# Reading the interface of a minibinder against a Streptomyces SH3b domain

The target is an SH3b domain-containing protein from Streptomyces, and the sequence shown may be just one domain of it. The site is built mostly from strands and loops, with nonpolar and acidic side chains close together.

Target: MGKLHRLFGVAAASAVMVGTMGAAPAVAVPEGPVTVQGMCPGDPLDLRARALNETVAIKETYYSSSATLKSVPRGTTMAIYGLHTNKYDNLWIKVQYSDRTNDWCGWVYDGWIETYY

Starting binder, 66 residues: MSEKEKKLKEAAERTMAYAKKKGFPVAGISASQIESYFTNPTDKLGQIFFLAYRQMLKEEKRKKKQ

Here is the predicted structure of the unmutated complex.
């Protein structure tokens, strides 16, 4: 029973089975914040968001540390699909942005937008 | 009525007036649901109400800076 067998087998097997499954959070992540490119599922709220800052990031989750899916300029309008107050008590808005070729479904911080009907 | 209930009622009345003025579709909100709508609304009508409230506050803050 060599120490090399334990190091290689455990690290490799753990990385493939647990690490890659844990490193693939879409499998382990519940219906939490994660959104992706494409249309938002479900029906919108019949409200729109408008970007207030020069550049507004549409994020993958309702945390500012998450990846940016798309950045849009001031004045860009987006459909609103929902809201979530994260663990830091910051309100995030689930939006769909569409251009002529693509759709993005993601999260914007409430302070970066205005809401209108 | 408690102080908390008075503040919630006032906030609700201001929010409904703002929402109707701006055209937010808030028809059908029951008085019994108002308190939950200020914390974590899960239904569409409650979310629309909460977003109207948040937008009203943003506009009030901008006016104070002017």
């Amino acid at each position: 029973m060599g120490k090399l067998h334990r190091l290689f087998g455990v690290a490799a097997a753990s990385a493939v089975m647990v690490g890659t499954m844990g490193a693939a959070p879409a499998v382990a992540v519940p219906e939490g914040p994660v959104t992706v490119q494409g249309m938002c599922p479900g029906d919108p709220l019949d409200l729109r968001a408008r970007a207030l800052n020069e550049t507004v990031a549409i994020k993958e989750t309702y945390y500012s540390s998450s990846a940016t899916l798309k950045s849009v300029p001031r004045g860009t309008t987006m459909a609103i699909y929902g809201l979530h107050t994260n663990k830091y008590d910051n309100l995030w808005i689930k939006v769909q942005y569409s251009d002529r070729t693509n759709d993005w479904c993601g999260w914007v911080y409430d302070g970066w937008i205005e809401t209108y009907y | 009525m408690s102080e908390k209930e008075k503040k919630l009622k006032e906030a609700a009345e201001r929010t409904m007036a703002y929402a109707k003025k701006k055209g937010f579709p808030v028809a059908g909100i029951s008085a019994s649901q108002i308190e939950s709508y200020f914390t974590n609304p899960t239904d569409k009508l409650g979310q629309i109400f909460f977003l109207a409230y948040r937008q009203m506050l943003k506009e009030e803050k901008r006016k104070k800076k002017q």

Every complex here is a computed model, and every outcome is a prediction drawn from such models, not a measurement. Each candidate makes swaps in the binder and is compared with the parent, the best design so far. Target residues are always identified as such, and all others are the binder's.

## F to Y at position 50, Q to L at position 55

Q: What happens when helix 3 gains a hydroxyl and loses an amide?

A: Predicted binding is much weaker, and the parent stays. There, F50 rests on target L91, while Q55 touches target E114 and T115 and hydrogen-bonds to the latter's backbone. Leucine's side chain cannot make that bond, a possible cause, but the candidate has no reliable pose to inspect.

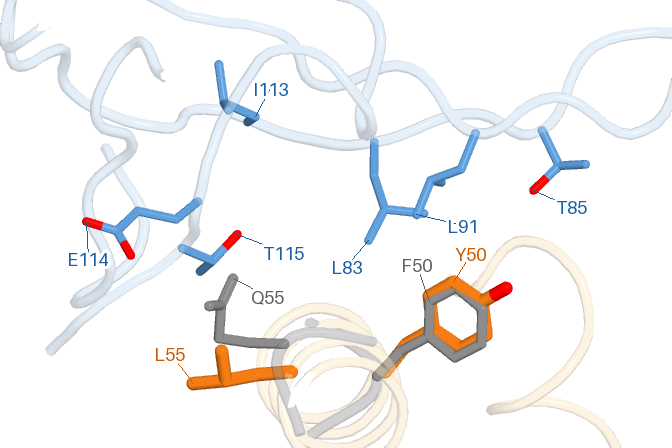
F to Y at 50 and Q to L at 55 near target L91, E114 and T115, with old side chains gray, new ones orange and target residues blue. Throughout, dashed lines are the polar contacts of just the one model drawn; a bond that most other predictions lack is treated as absent in the text.

## Q to R at position 47, I to L at position 48, R to P at position 62

Q: How does the binder take a new charge, a reshaped side chain and a proline, all in helix 3?

A: The candidate is dropped, with far weaker predicted binding and no dependable placement. In the parent, Q47 meets target L83, I48 meets target L47, and R62 has no steady partner. Proline may disrupt the helix, though any of the swaps could be responsible.

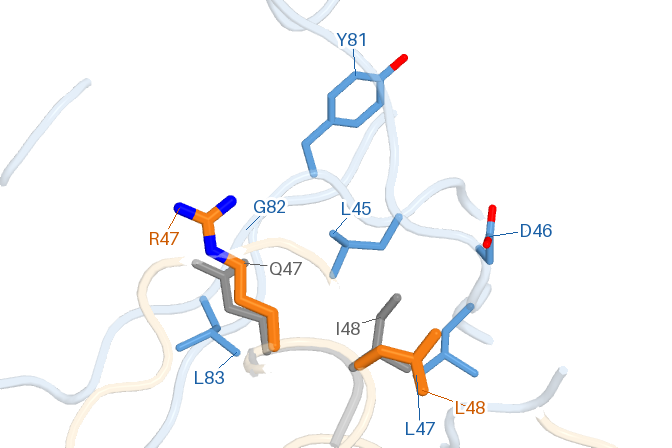
Q to R at 47 and I to L at 48 beside target L47 and L83.

## T to K at position 39, F to Y at position 50

Q: What if tyrosine 50 comes with a lysine in helix 2?

A: Predicted binding is stronger, and this becomes the parent. Y50 keeps target L91 and also reaches target L83, whose backbone now hydrogen-bonds with Q47. Position 39 has no steady contact either way. The credit cannot be divided, but tyrosine is evidently acceptable, which points suspicion at the earlier leucine 55.

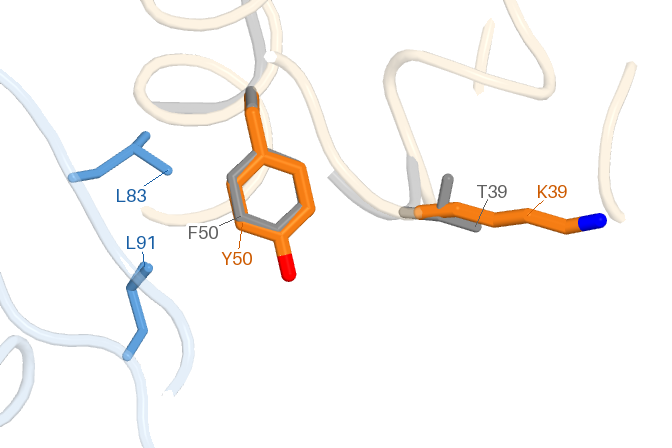
T to K at 39 and F to Y at 50, with target L83 and L91.

## L to Q at position 51, Q to N at position 55

Q: Suppose one helix 3 side chain turns polar and another shortens?

A: Modelled binding weakens sharply, no convincing pose emerges, and the parent stands. Its L51 nestles among target L47, I80 and L83, a greasy patch where an amide would probably shed water for little return. Asparagine also shortens the reach toward target T115.

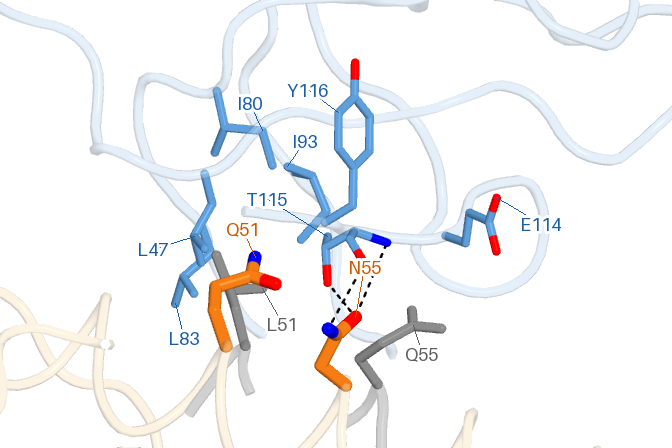
L to Q at 51 and Q to N at 55 among target L47, I80, L83 and T115.

## F to Y at position 24, K to F at position 44, L to Q at position 51

Q: And if glutamine 51 comes with new rings in a loop and in helix 3?

A: Predicted binding is far weaker here too, so nothing carries forward. The parent's F24 lies against target L47, T115 and Y116, and K44 against target L45. The new arrangement is unresolved, but glutamine 51 is a likely culprit, since both candidates carrying it lose their pose.

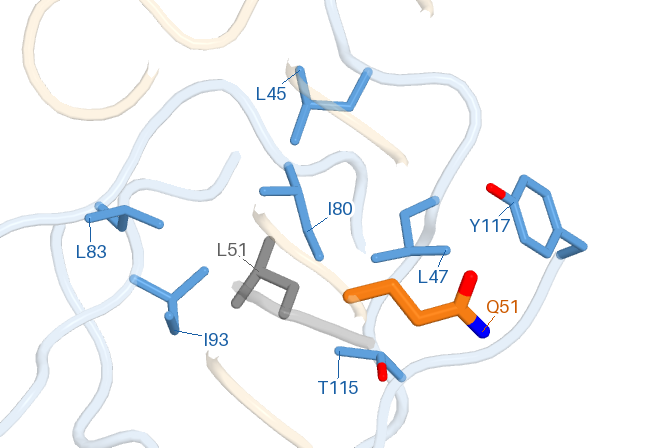
L to Q at 51 near target L47, I80 and L83.

## G to A at position 23, F to L at position 24

Q: What follows when the loop gains a methyl group and gives up a ring?

A: Binding is predicted to be weaker, and the parent remains. Position 23 only grazes target Y117 either way. L24 holds target L47 but trades target T115 and Y116 for Y117. P25 picks up target D46, while Q47 loses its hydrogen bond and Q55 its packing on target T115. A flat ring may seat this loop better.

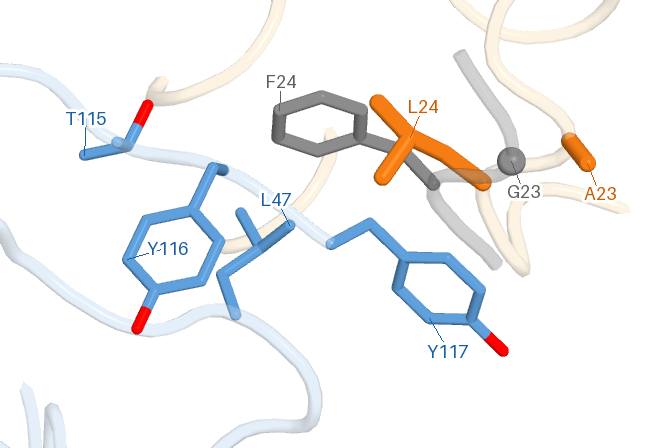
G to A at 23 and F to L at 24 near target L47, T115, Y116 and Y117.

## Y to N at position 50, L to F at position 51

Q: Can the ring move one step along helix 3?

A: Predicted binding falls steeply, and the candidate is discarded without a trustworthy pose. Asparagine offers little to cover target L83 and L91 as Y50 does. Phenylalanine keeps position 51 nonpolar but may crowd the patch that leucine fits.

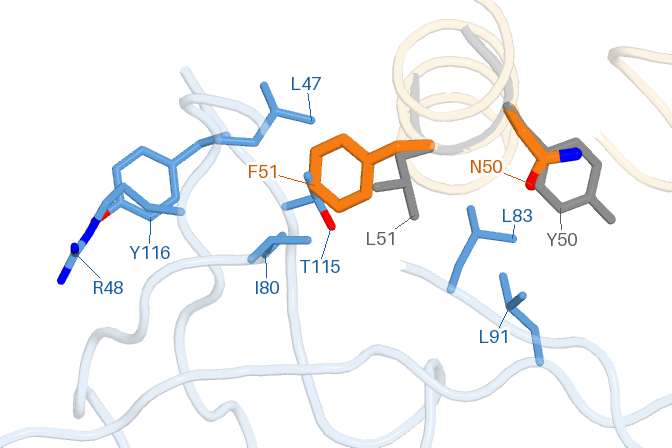
Y to N at 50 and L to F at 51, laid onto the parent's pose near target L47, I80, L83 and L91.

## F to L at position 38, T to V at position 42

Q: What comes of a smaller side chain in helix 2 and a less polar one in the following loop?

A: Stronger predicted binding makes this the new parent. Neither position steadily touches the target, before or after. Elsewhere, F24 gains target Y117 and leaves target T115, and Y50 lets go of target L83. These contacts do not explain the gain.

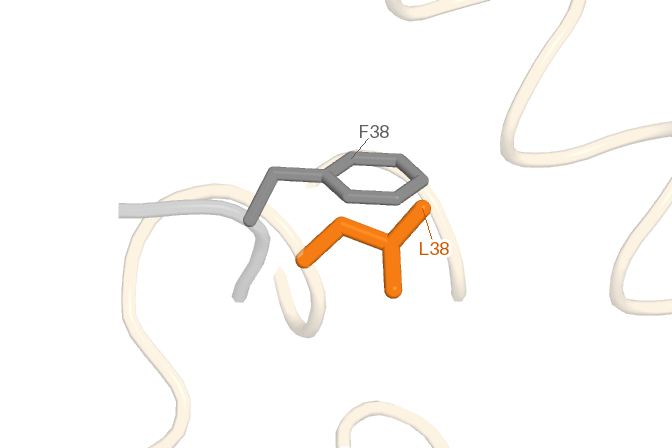
F to L at 38, with no target residue close enough to draw.

## K to S at position 39, Q to M at position 47

Q: How do a serine in helix 2 and a methionine in helix 3 fare?

A: Predicted binding is about the same, so the parent is kept. Position 39 still has no steady partner. M47 adds target L45 and G82 to the contact with target L83, but touching more residues brings no evident benefit.

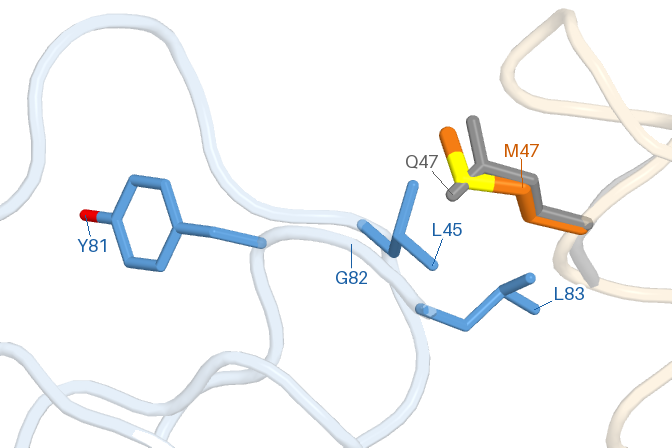
Q to M at 47 beside target L45, G82 and L83.

## K to L at position 44, Q to F at position 47, Q to N at position 55

Q: What if helix 3 starts out greasier and carries a shorter amide?

A: The prediction is for much weaker binding, and the swaps are dropped. The pose shifts. L44 keeps target L45 but loses target D43, an acid better suited to lysine. F47 adds target L45, which I48 loses. N55 still bonds to the backbone of target T115 but leaves target E114, so that bond alone seems insufficient.

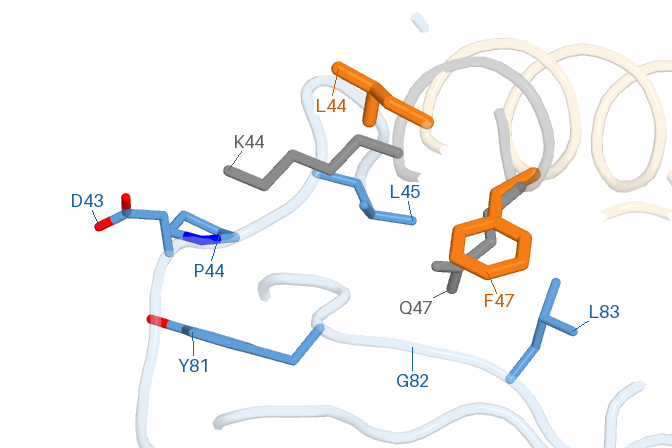
K to L at 44 and Q to F at 47 near target D43, L45 and L83.

## P to S at position 25, Y to A at position 50, K to E at position 63

Q: What happens when the loop and helix 3 each lose a ring, and a late charge flips?

A: Predicted binding is far weaker, leaving the parent in place. S25 loses proline's contact with target Y117, and A50 gives up target L91 and merely brushes target L83. Position 63 has no steady contact in either form. Lost nonpolar packing is the likely cost.

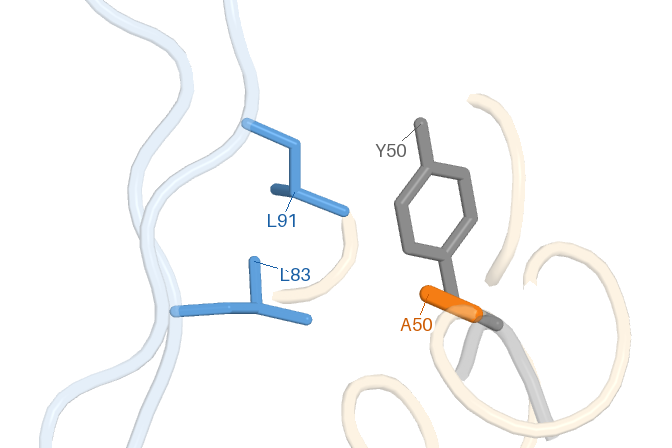
Y to A at 50 near target L83 and L91.

## K to E at position 4, K to R at position 21, F to Y at position 24

Q: What about replacing two helix 1 lysines and adding a hydroxyl to the loop's ring?

A: This candidate takes over as parent, with stronger predicted binding. Y24 rests on target L47 and Y117 just as F24 does, positions 4 and 21 make no steady contact, and I48 loses target L47. The contacts leave the improvement unexplained, and no single swap can claim it.

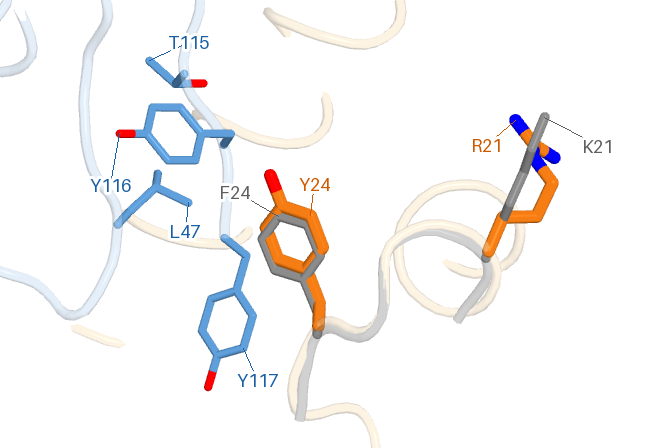
K to R at 21 and F to Y at 24, with target L47 and Y117.

## Y to K at position 24, I to N at position 48

Q: Can polar side chains serve in both the loop and helix 3?

A: Modelled binding is weaker, and the parent holds. K24 keeps target Y117 and forms a salt bridge with target D46, while N48 keeps target L45 and hydrogen-bonds to the backbone of target D46 and L47. However, positions 24 and 51 both lose target L47, and P25 loses target Y117. The new bonds, and some new packing elsewhere, apparently fail to repay that loss.

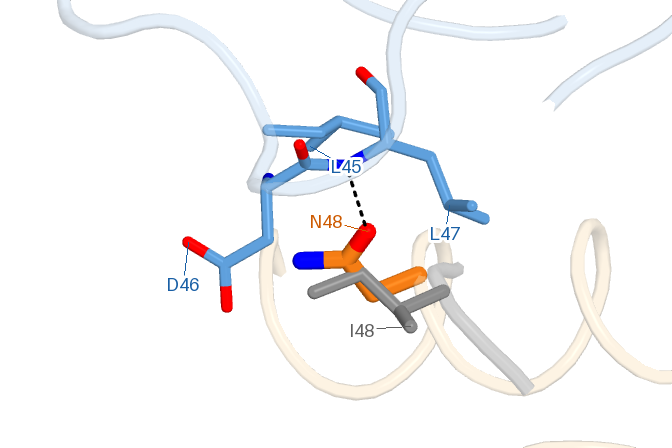
I to N at 48 beside target L45, D46 and L47.

## P to Q at position 41, Q to N at position 47, R to W at position 54

Q: Suppose a loop loses its proline while helix 3 takes a shorter amide and a bulky ring?

A: The candidate is set aside, its predicted binding much weaker and its placement uncertain. In the parent, P41 grazes target L83 and Q47 leans on it. R54 both packs against target L91 and pairs with target D110. Tryptophan cannot supply that charge, which plausibly contributes.

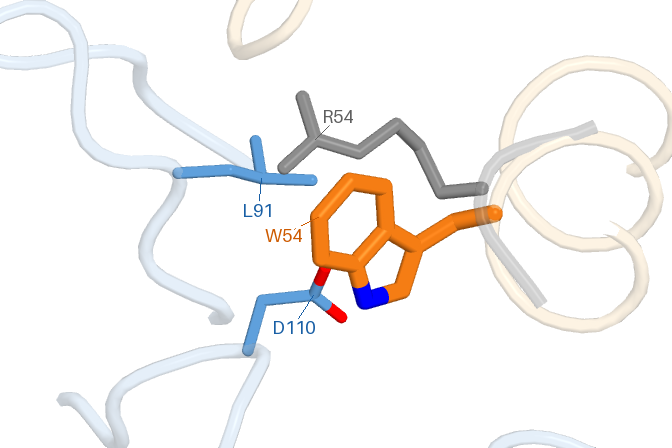
R to W at 54, laid onto the parent's pose near target L91 and D110.

## Y to W at position 24, P to L at position 25

Q: How does the loop respond to larger nonpolar side chains?

A: Predicted binding weakens, and the parent is retained. W24 keeps target L47 and Y117, but L25 only skims target Y117. Q47 regains its hydrogen bond and I48 regains target L47, without rescuing the candidate. Proline's rigid shape may matter, though tryptophan could share the blame.

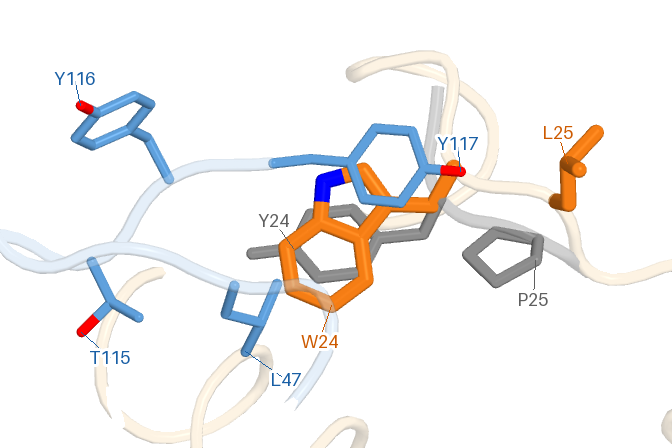
Y to W at 24 and P to L at 25 near target L47 and Y117.

## I to V at position 48, Y to F at position 50

Q: What does trimming a methyl group and a hydroxyl from helix 3 do?

A: Predicted binding hardly changes, and the parent continues. V48 loosens its hold on target L45, only brushing it and its neighbours. F50 covers target L83 as well as L91, while Q47 gains target L45 and L51 gains target I93. At position 50, the ring seems to matter more than the hydroxyl.

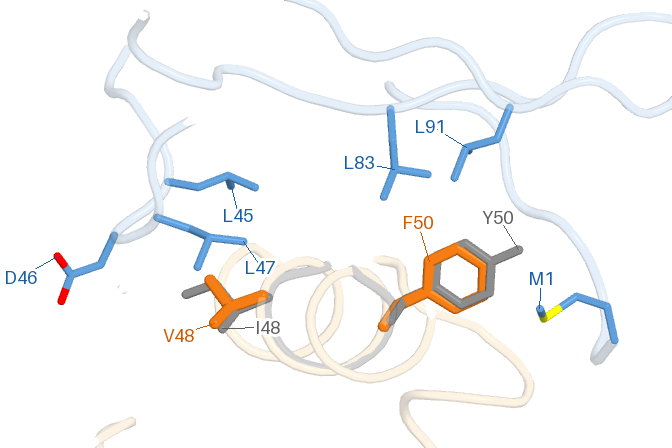
I to V at 48 and Y to F at 50 near target L45, L47, L83 and L91.

## Y to L at position 24, Y to H at position 50

Q: Can leucine in the loop and histidine in helix 3 stand in for tyrosines?

A: Binding is predicted to be far weaker, so both tyrosines stay. L24 keeps target Y117 but loses target L47, although I48 picks it up. H50 moves from target L91 to L83. Smaller side chains probably cover these leucines less well, and histidine's ring is also more polar.

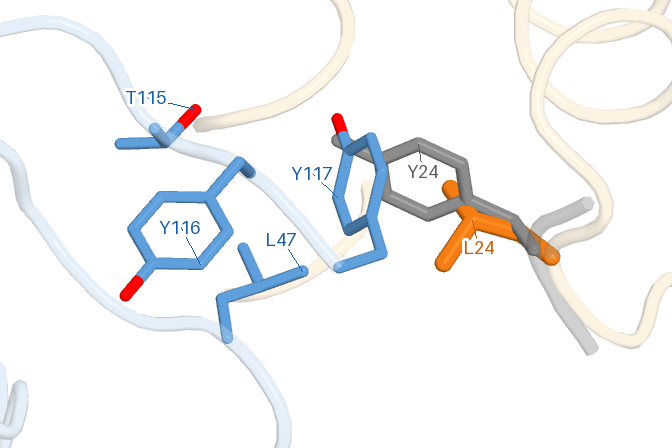
Y to L at 24 near target L47 and Y117.

## Q to K at position 47, R to Q at position 62

Q: What if a positive charge moves earlier along helix 3?

A: Predicted binding stays roughly level, and the parent is unchanged. K47 lies along target L45 as well as L83, and Q62 drops a faint contact with target L52. I48 trades target L45 for L47, K44 loses target D43, and L51 loses target I80. Positive charge at position 47 appears tolerable.

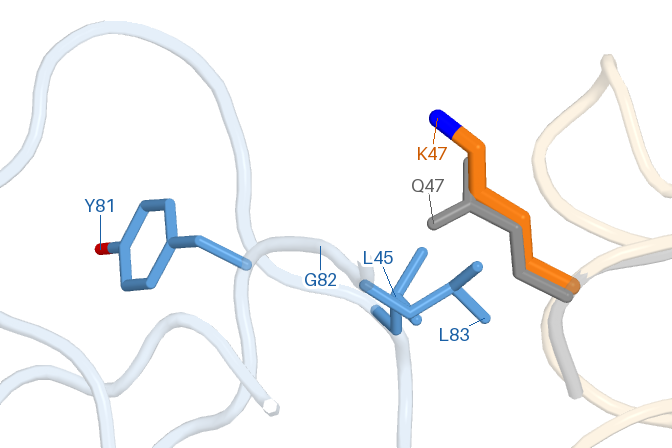
Q to K at 47 beside target L45 and L83.

## P to S at position 25, R to P at position 54, K to L at position 58

Q: What happens when the loop loses a proline and helix 3 trades two charges for proline and leucine?

A: Much weaker predicted binding, with no credible pose, rules this candidate out. In the parent, R54 and K58 both form salt bridges with target D110, and K58 hydrogen-bonds to the backbone of target D110 and I113. The new side chains can do neither. Proline may also kink the helix, and serine may give up target Y117.

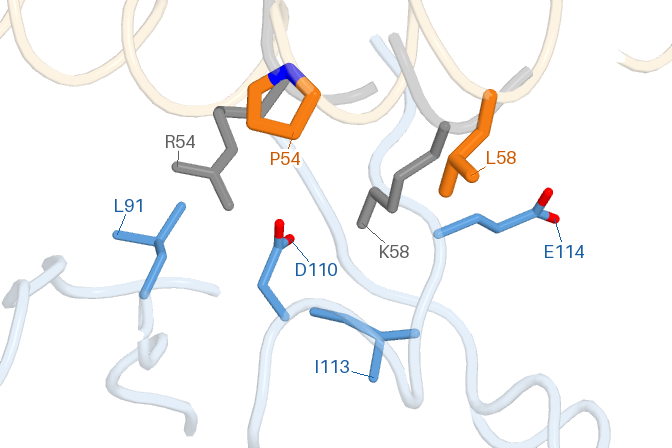
R to P at 54 and K to L at 58, laid onto the parent's pose near target L91, D110 and I113.

## What this target wants

The best design carries K to E at position 4, K to R at 21, F to Y at 24, F to L at 38, T to K at 39, T to V at 42 and F to Y at 50. Its modelled interface is confident, and its predicted binding is much stronger than the starting binder's.

Final binder: MSEEEKKLKEAAERTMAYAKRKGYPVAGISASQIESYLKNPVDKLGQIFYLAYRQMLKEEKRKKKQ

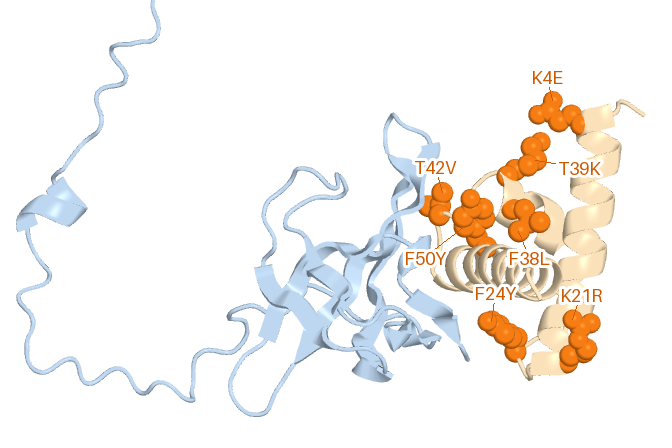
The final complex, with the target pale blue, the binder pale orange and side chains that differ from the start as orange spheres.

Because the swaps come in groups, the preferences at single positions are inferences. The predictions favor a nonpolar centre on helix 3, with leucine at 51 against target L47, I80 and L83, and tyrosine or phenylalanine at 50 against target L91. In the loop, they favor tyrosine or phenylalanine at 24 over target L47 and Y117, with proline at 25 also on target Y117.

Around this centre, they favor R54 and K58 paired with target D110, Q55 reaching target E114 and the backbone of target T115, and K44 beside target D43 and L45. Position 47 accepts glutamine, methionine or lysine along target L83, and position 48 accepts isoleucine or valine near target L45.

The predictions argue against polar or bulkier residues at 51, small or strongly polar ones at 50, proline within helix 3, and removing the charges that face target D110. Extra contacts are no guarantee of stronger predicted binding, especially when they replace nonpolar packing.